# Side-chain replacements in a nanobody designed against an archaeal sulfur carrier protein

The target was the sulfur carrier subunit of an archaeal molybdopterin synthase, an enzyme of molybdenum cofactor biosynthesis. The binder was a 117-residue nanobody, numbered here sequentially along its chain.

Target sequence: MGKVVLYGELARRAGTREINVNTTGRTVLEILFNIAEQYNIKDLLFAKGKVRPFYLILIDGKDFLTLGLLNKQIEEEKEIKVIPVFHGGKS

Starting nanobody: QVQLAESGGGLVQPGGSLRLSCSASGGIVNIKNMGWYRQAPGKQRELVASILSLGIYVTNYADSVKGRFTISRDNVEKRVYLEMNNLKPEDTAVYYCNAFRGLQDYWGQGTQVTVSS

Co-folded model of the target and the binder:
Amino acid sequence: MGKVVLYGELARRAGTREINVNTTGRTVLEILFNIAEQYNIKDLLFAKGKVRPFYLILIDGKDFLTLGLLNKQIEEEKEIKVIPVFHGGKS
Amino acid sequence: QVQLAESGGGLVQPGGSLRLSCSASGGIVNIKNMGWYRQAPGKQRELVASILSLGIYVTNYADSVKGRFTISRDNVEKRVYLEMNNLKPEDTAVYYCNAFRGLQDYWGQGTQVTVSS
Repeated sequence: MGKVVLYGELARRAGTREINVNTTGRTVLEILFNIAEQYNIKDLLFAKGKVRPFYLILIDGKDFLTLGLLNKQIEEEKEIKVIPVFHGGKS
Repeated sequence: QVQLAESGGGLVQPGGSLRLSCSASGGIVNIKNMGWYRQAPGKQRELVASILSLGIYVTNYADSVKGRFTISRDNVEKRVYLEMNNLKPEDTAVYYCNAFRGLQDYWGQGTQVTVSS
């Protein structure tokens, strides 16, 4: 079984840091949407059907958001880290 | 409680087409993440196609079926479909309808698809 690890305000609002979820055969987008609905963090994570650009979404050390991989199938059970980031000096 | 029922499987020659249908029942009307998986003898269940309703539909396909299979849905009738064209022997498997809700998977009973000359 894979898992999602929430950081910062996501973890605080969700009431948990780690969420067990089957990841094989799903996309990051599907997993994050379902977690967001279940843990009432949709407004923090999504806007208009897209993941907000304020996060690193790490799988095996790769940032799936920046790489445009959110709709790529995950072929194994993986750990997905969702880390709020600050855009230094630009915000 | 989600209950899923597949139909449309059968025996078909290589190059042929089938359309699978899945109906959802059990009182839950707003399932936003559904899909089709398949399992061949001696292999693990694998994703074939998924559809996610985010205001628009976002679809995903296994590489082995891209361009040949199309997933779609009808929210009024609570159905999801898999249109399978240009079928190949390697597509032979039991096909399962899936719903993902509340971080739980719900599965249909499966429908056999056999592609053989």

The site centred on a helical stretch of the target from Leu29 to Tyr39, bordered by loop residues Gly25 to Thr27, Lys48, Gly49, Asn71 and Gln73. All structures and outcomes were computed predictions, and none was tested experimentally. Each round altered the running best and was compared with it.

## Contacts with the target helix

Round 1 combined N33M in CDR1 with S50R in CDR2. Binder Asn33 had hydrogen-bonded to target Glu30 and Asn34, and binder Ser50 to the same Glu30. In the prediction, the double mutant looked like a step backward, and it was set aside. Arg50 formed a salt bridge with Glu30 and bonded to the target Gly25 backbone, which binder Tyr37 released, while Met33 merely rested against Glu30. The lost hydrogen bonds may have outweighed the salt bridge, although neither replacement was tested alone.

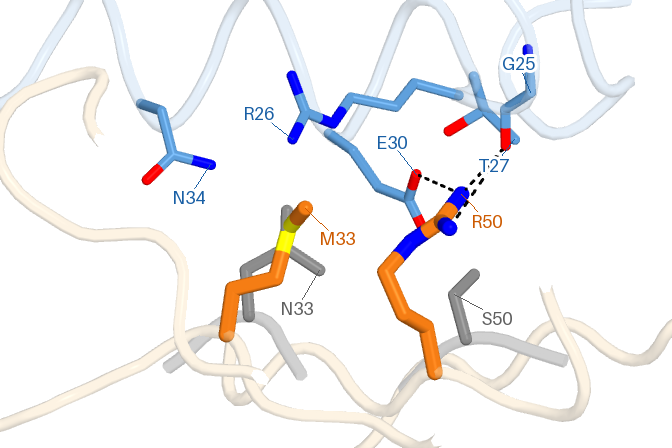
N33M and S50R near target Gly25, Glu30 and Asn34, with old side chains gray, new ones orange and target residues blue. Here and below, any dashes link polar atoms that lie close in one sampled model; the discussion ignores those that don't recur across predictions.

Round 2 introduced F100W in CDR3, where the phenylalanine lay against target Arg26 and Asn34. Under this replacement, the modelled interface became weaker. Tryptophan additionally reached target Val21, Glu30 and Ile31, but binder Asn33 lost both hydrogen bonds, suggesting that the larger ring disturbed its polar neighbours.

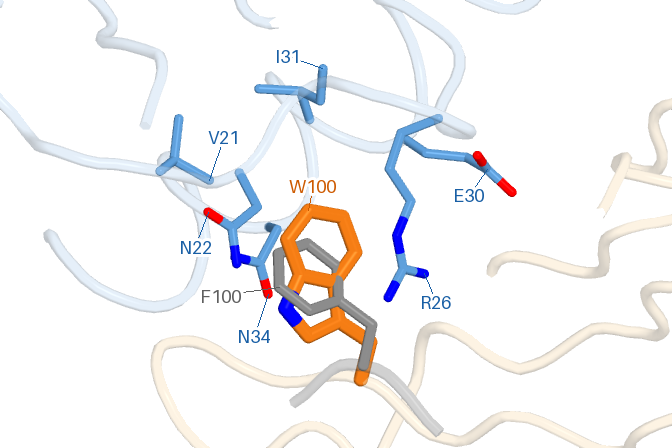
F100W with target Val21, Arg26, Glu30, Ile31 and Asn34.

Round 3 tested K32I in CDR1. The lysine touched target Phe33 and formed a salt bridge with Glu37, but also lay near the like-charged target Lys42. Predicted affinity was essentially neither gained nor lost, so lysine stayed. Isoleucine contacted Phe33, Asn34 and Glu37; added packing and relief from repulsion may have offset the missing salt bridge.

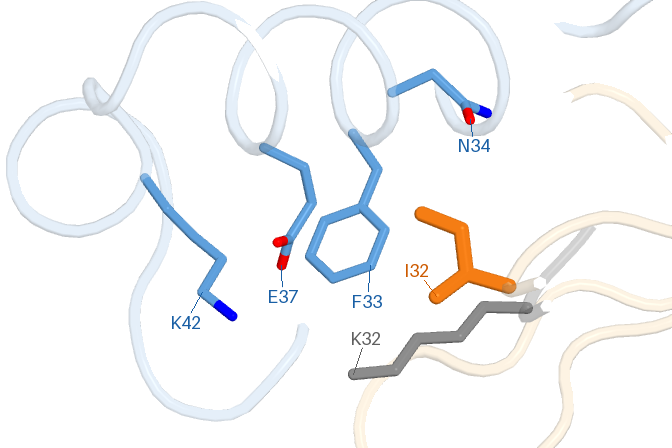
K32I with target Phe33, Asn34, Glu37 and Lys42.

## CDR2 and its surroundings

Round 4 made T59H, at a residue whose backbone hydrogen-bonded to target Asn71. Given this replacement, binding was expected to be about unaltered, and threonine was retained. Histidine kept the bond, as suits a contact that needs no particular side chain. Nearby, binder Val58 met target Leu29, while binder Asn60 lost its bond to the Asn71 backbone.

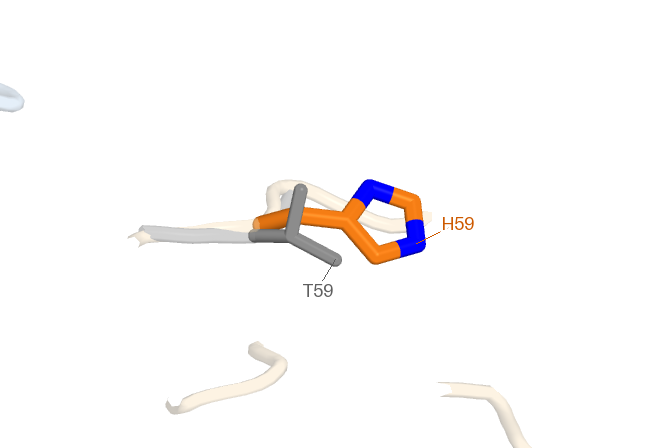
T59H, with no target residue close enough to be drawn.

Round 5 tested L52I, where the leucine nestled against target Leu29, Glu30 and Phe33. The modelled mutant looked like a large step backward. Isoleucine touched the same three residues, yet binder Asn33 lost both hydrogen bonds and binder Asn60 lost one. Branching closer to the backbone probably changed how the surfaces fitted together.

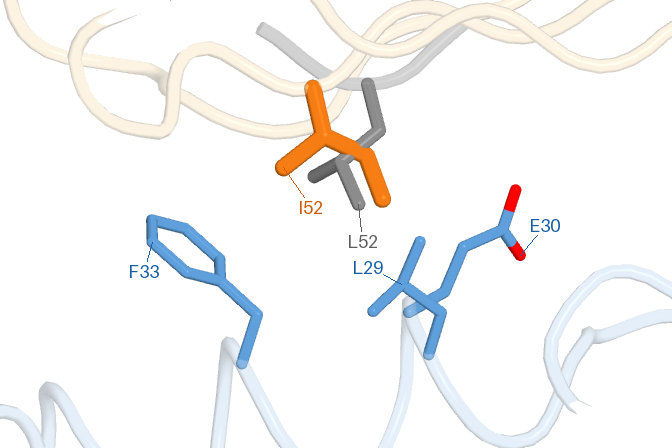
L52I with target Leu29, Glu30 and Phe33.

Round 6 introduced S50Q at the serine that bonded to target Glu30. Under S50Q, the predicted interface became much weaker. Glutamine bonded to both Thr27 and Glu30 of the target, but binder Asn33 let go of Glu30 and Asn34, perhaps displaced by the longer side chain.

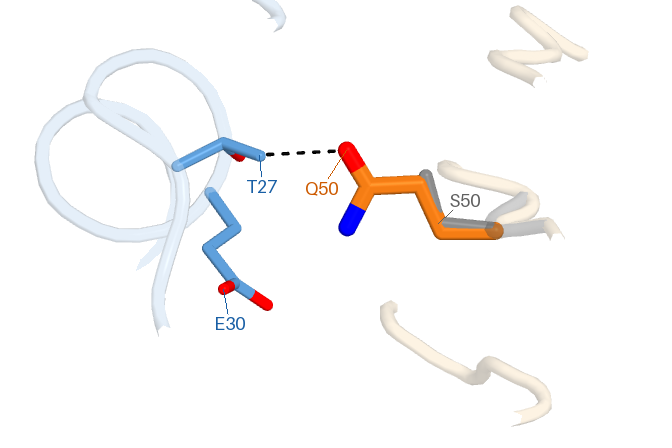
S50Q with target Thr27 and Glu30, the old binder laid onto the new pose.

Round 7 exchanged the same serine, and its bond to Glu30, through S50Y. As a result, much predicted affinity was lost. Tyrosine bonded to target Thr27 and leaned on Glu30, and the hydrogen bonds of binder Asn33 again disappeared. With the arginine and glutamine variants, this suggested that position 50 had room only for a small residue.

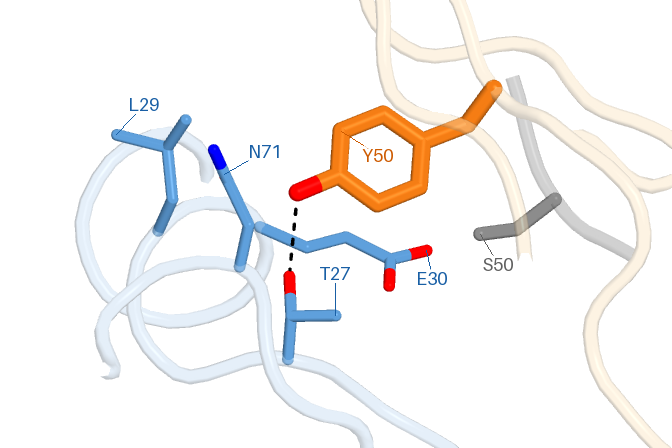
S50Y with target Thr27, Leu29, Glu30 and Asn71.

Round 8 paired V29S in CDR1 with G55E in CDR2; neither original residue had a consistent target contact. Given the pair, the model expected improved binding, and this design became the running best. Ser29 stayed clear of the target, whereas Glu55 settled against target Lys48. Binder Val58 also reached target Leu29, and binder Tyr37 lost its bond to target Gly25. An acid beside a lysine was plausibly favourable, but no salt bridge was seen and the gain could not be assigned to either replacement.

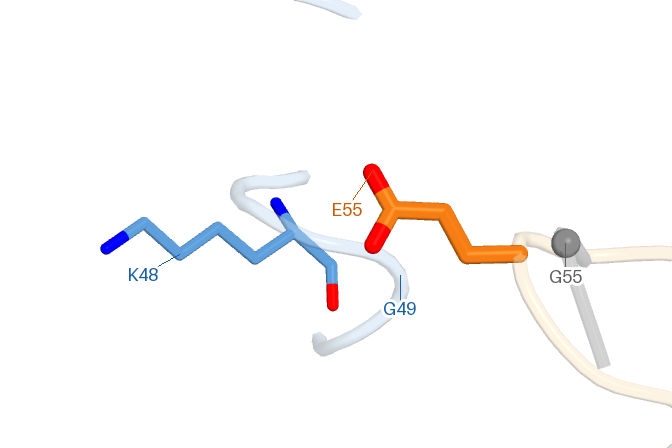
G55E with target Lys48 and Gly49.

## CDR3 beside target Arg26 and Asn34

Round 9 repeated F100W on the new running best, again removing the phenylalanine that touched target Arg26 and Asn34. This mutant looked like a major setback in the prediction. Tryptophan added target Val21 and Ile31 to those contacts, while binder Asn33 lost its bond to Asn34. Excess bulk was again the likely cause.

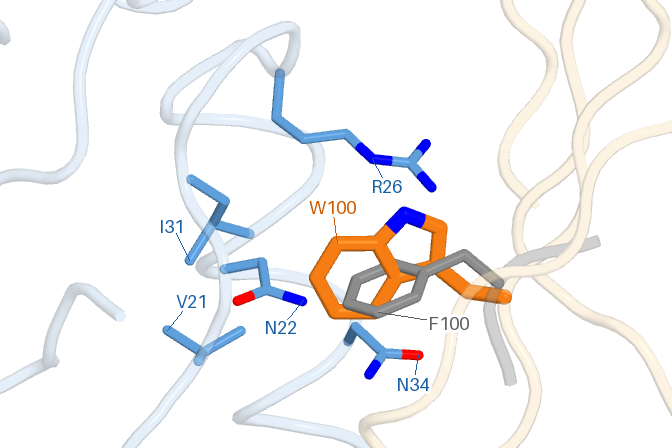
F100W with target Val21, Arg26, Ile31 and Asn34.

Round 10 replaced that phenylalanine through F100Q. Under this replacement, the computed interface became far weaker. Glutamine hydrogen-bonded to Asn34 but no longer touched Arg26. The backbones of binder Gly102 and Leu103 gained bonds to target Glu37 and Gln38, respectively, and Leu103 reached target Tyr39. These additions apparently could not repay the cost of a polar amide in a site suited to a nonpolar group.

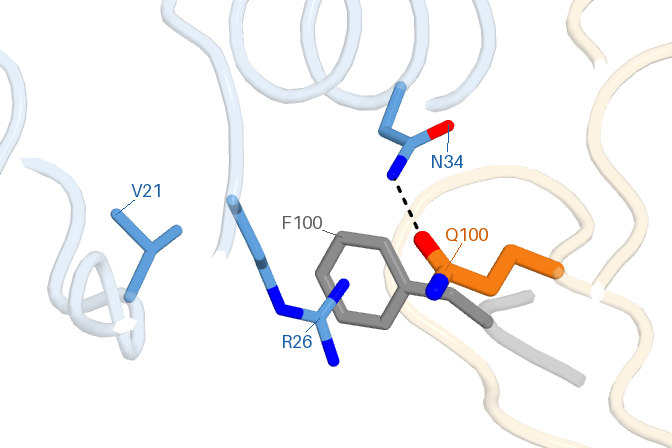
F100Q with target Val21, Arg26 and Asn34.

Round 11 tested F100E at the same contact with Arg26 and Asn34. Predicted affinity fell sharply as a result. The complex could not be modelled reliably, so no new contacts were assigned. Despite the nearby arginine, partly burying a charge may have been too costly.

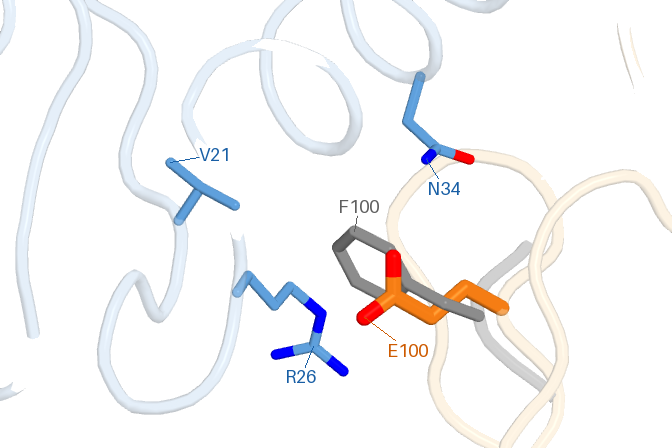
F100E laid onto the earlier design's pose, with target Val21, Arg26 and Asn34.

## The CDR2 and CDR3 loops

Round 12 revisited L52I, at the leucine touching target Leu29, Glu30 and Phe33. Given this replacement, the model expected greatly diminished binding. This time no dependable binding arrangement emerged, reinforcing the inference that shape mattered here as well as hydrophobicity.

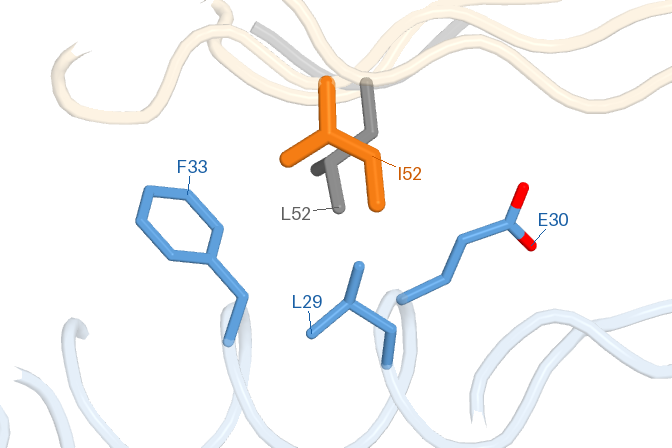
L52I with target Leu29, Glu30 and Phe33.

Round 13 introduced I56E at a CDR2 position without a lasting target contact. The mutant looked like an improvement in the prediction and became the running best. Glutamate made no lasting contact either, so the contacts did not explain the gain. An exposed position may simply have suited a charged residue better than a hydrophobic one.

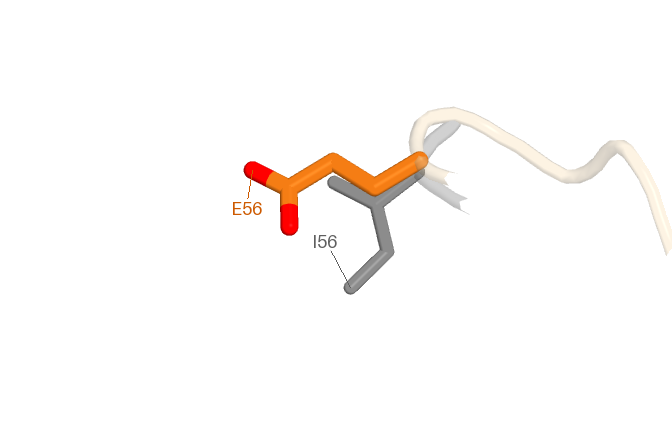
I56E, with no target residue near enough to be shown.

Round 14 combined F100L and L103Y in CDR3. Binder Phe100 had touched target Arg26 and Asn34, and binder Leu103 had touched target Asn34, Ile35 and Gln38. Under the two replacements, the predicted interface became much weaker. The nanobody's placement was too uncertain to interpret, and their separate effects remained unknown.

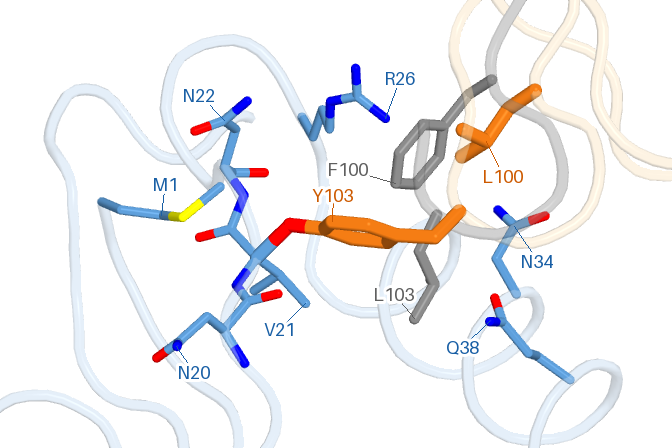
F100L and L103Y with target Val21, Arg26, Asn34 and Gln38.

Round 15 tested L52Y at the leucine bordering target Leu29, Glu30 and Phe33. As a result, a great deal of predicted affinity was lost. No credible complex was obtained; the ring was probably too large for a space that leucine fitted closely.

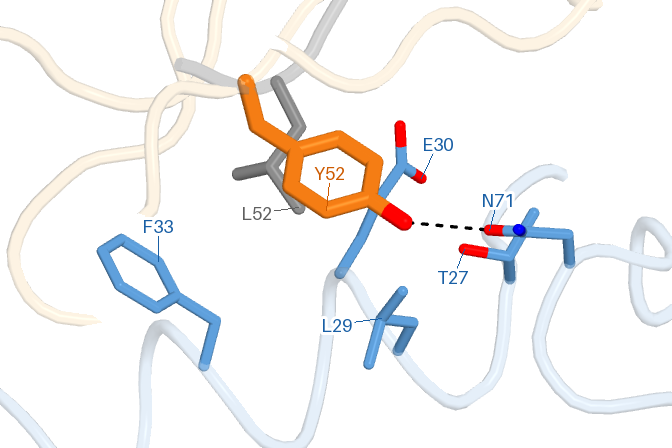
L52Y with target Thr27, Leu29, Glu30 and Phe33.

Round 16 made F100V, removing the ring that lay against target Arg26 and Asn34. Given valine, the model expected improved binding, and the variant became the running best. Valine touched only Asn34. Binder Gly102 and Leu103 formed backbone bonds to target Glu37 and Gln38, and Leu103 exchanged its contact with Asn34 for one with target Tyr39. Glutamine had produced the same backbone bonds, so they alone could not explain the gain. Valine perhaps let the loop settle against the helix without burying a polar group.

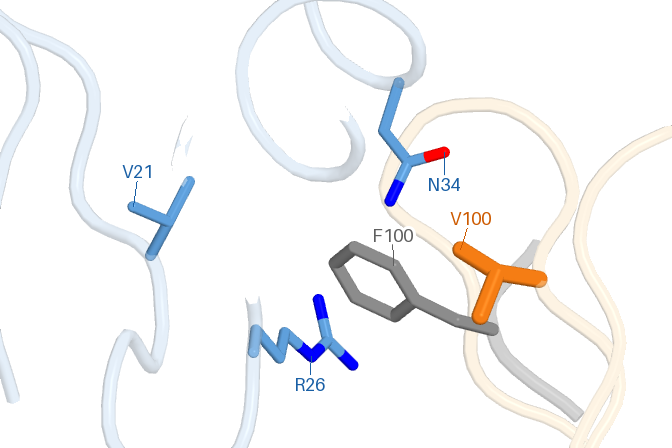
F100V with target Val21, Arg26 and Asn34.

## The interface as a whole

The best design carried V29S, G55E, I56E and F100V. It was predicted to bind far better than the starting nanobody, with a confidently modelled interface.

Best design: QVQLAESGGGLVQPGGSLRLSCSASGGISNIKNMGWYRQAPGKQRELVASILSLEEYVTNYADSVKGRFTISRDNVEKRVYLEMNNLKPEDTAVYYCNAVRGLQDYWGQGTQVTVSS

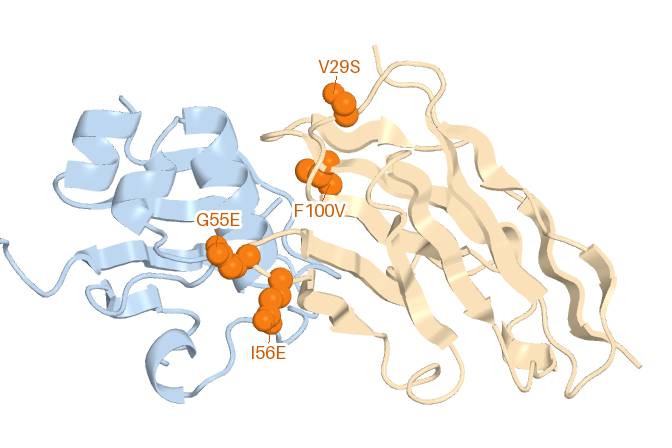
The whole final complex, with the target pale blue, the binder pale orange and side chains differing from the start as orange spheres.

The predictions favoured a nonpolar CDR2 patch, in which binder Leu52, Leu54 and Val58 covered target Leu29 and the two leucines also met Phe33. Beside it, they favoured a small serine at binder position 50 bonding to target Glu30, with binder Asn33 bonding to target Asn34. In CDR3, compact, nonpolar Val100 was preferred, accompanied by Leu103 against target Ile35, Gln38 and Tyr39 and by a salt bridge from Asp105 to target Arg26. Binder residues 59 to 61 held target Asn71 and Gln73, mostly through backbone hydrogen bonds. Glutamate was favoured at binder position 56 and, together with Ser29, at 55, while positions 32 and 59 tolerated the alternatives tried.

The predictions disfavoured larger residues at binder position 50, isoleucine or tyrosine at 52, and tryptophan, glutamine or glutamate at 100. Added contacts were a poor guide when they came at the expense of the hydrogen bonds made by binder Asn33.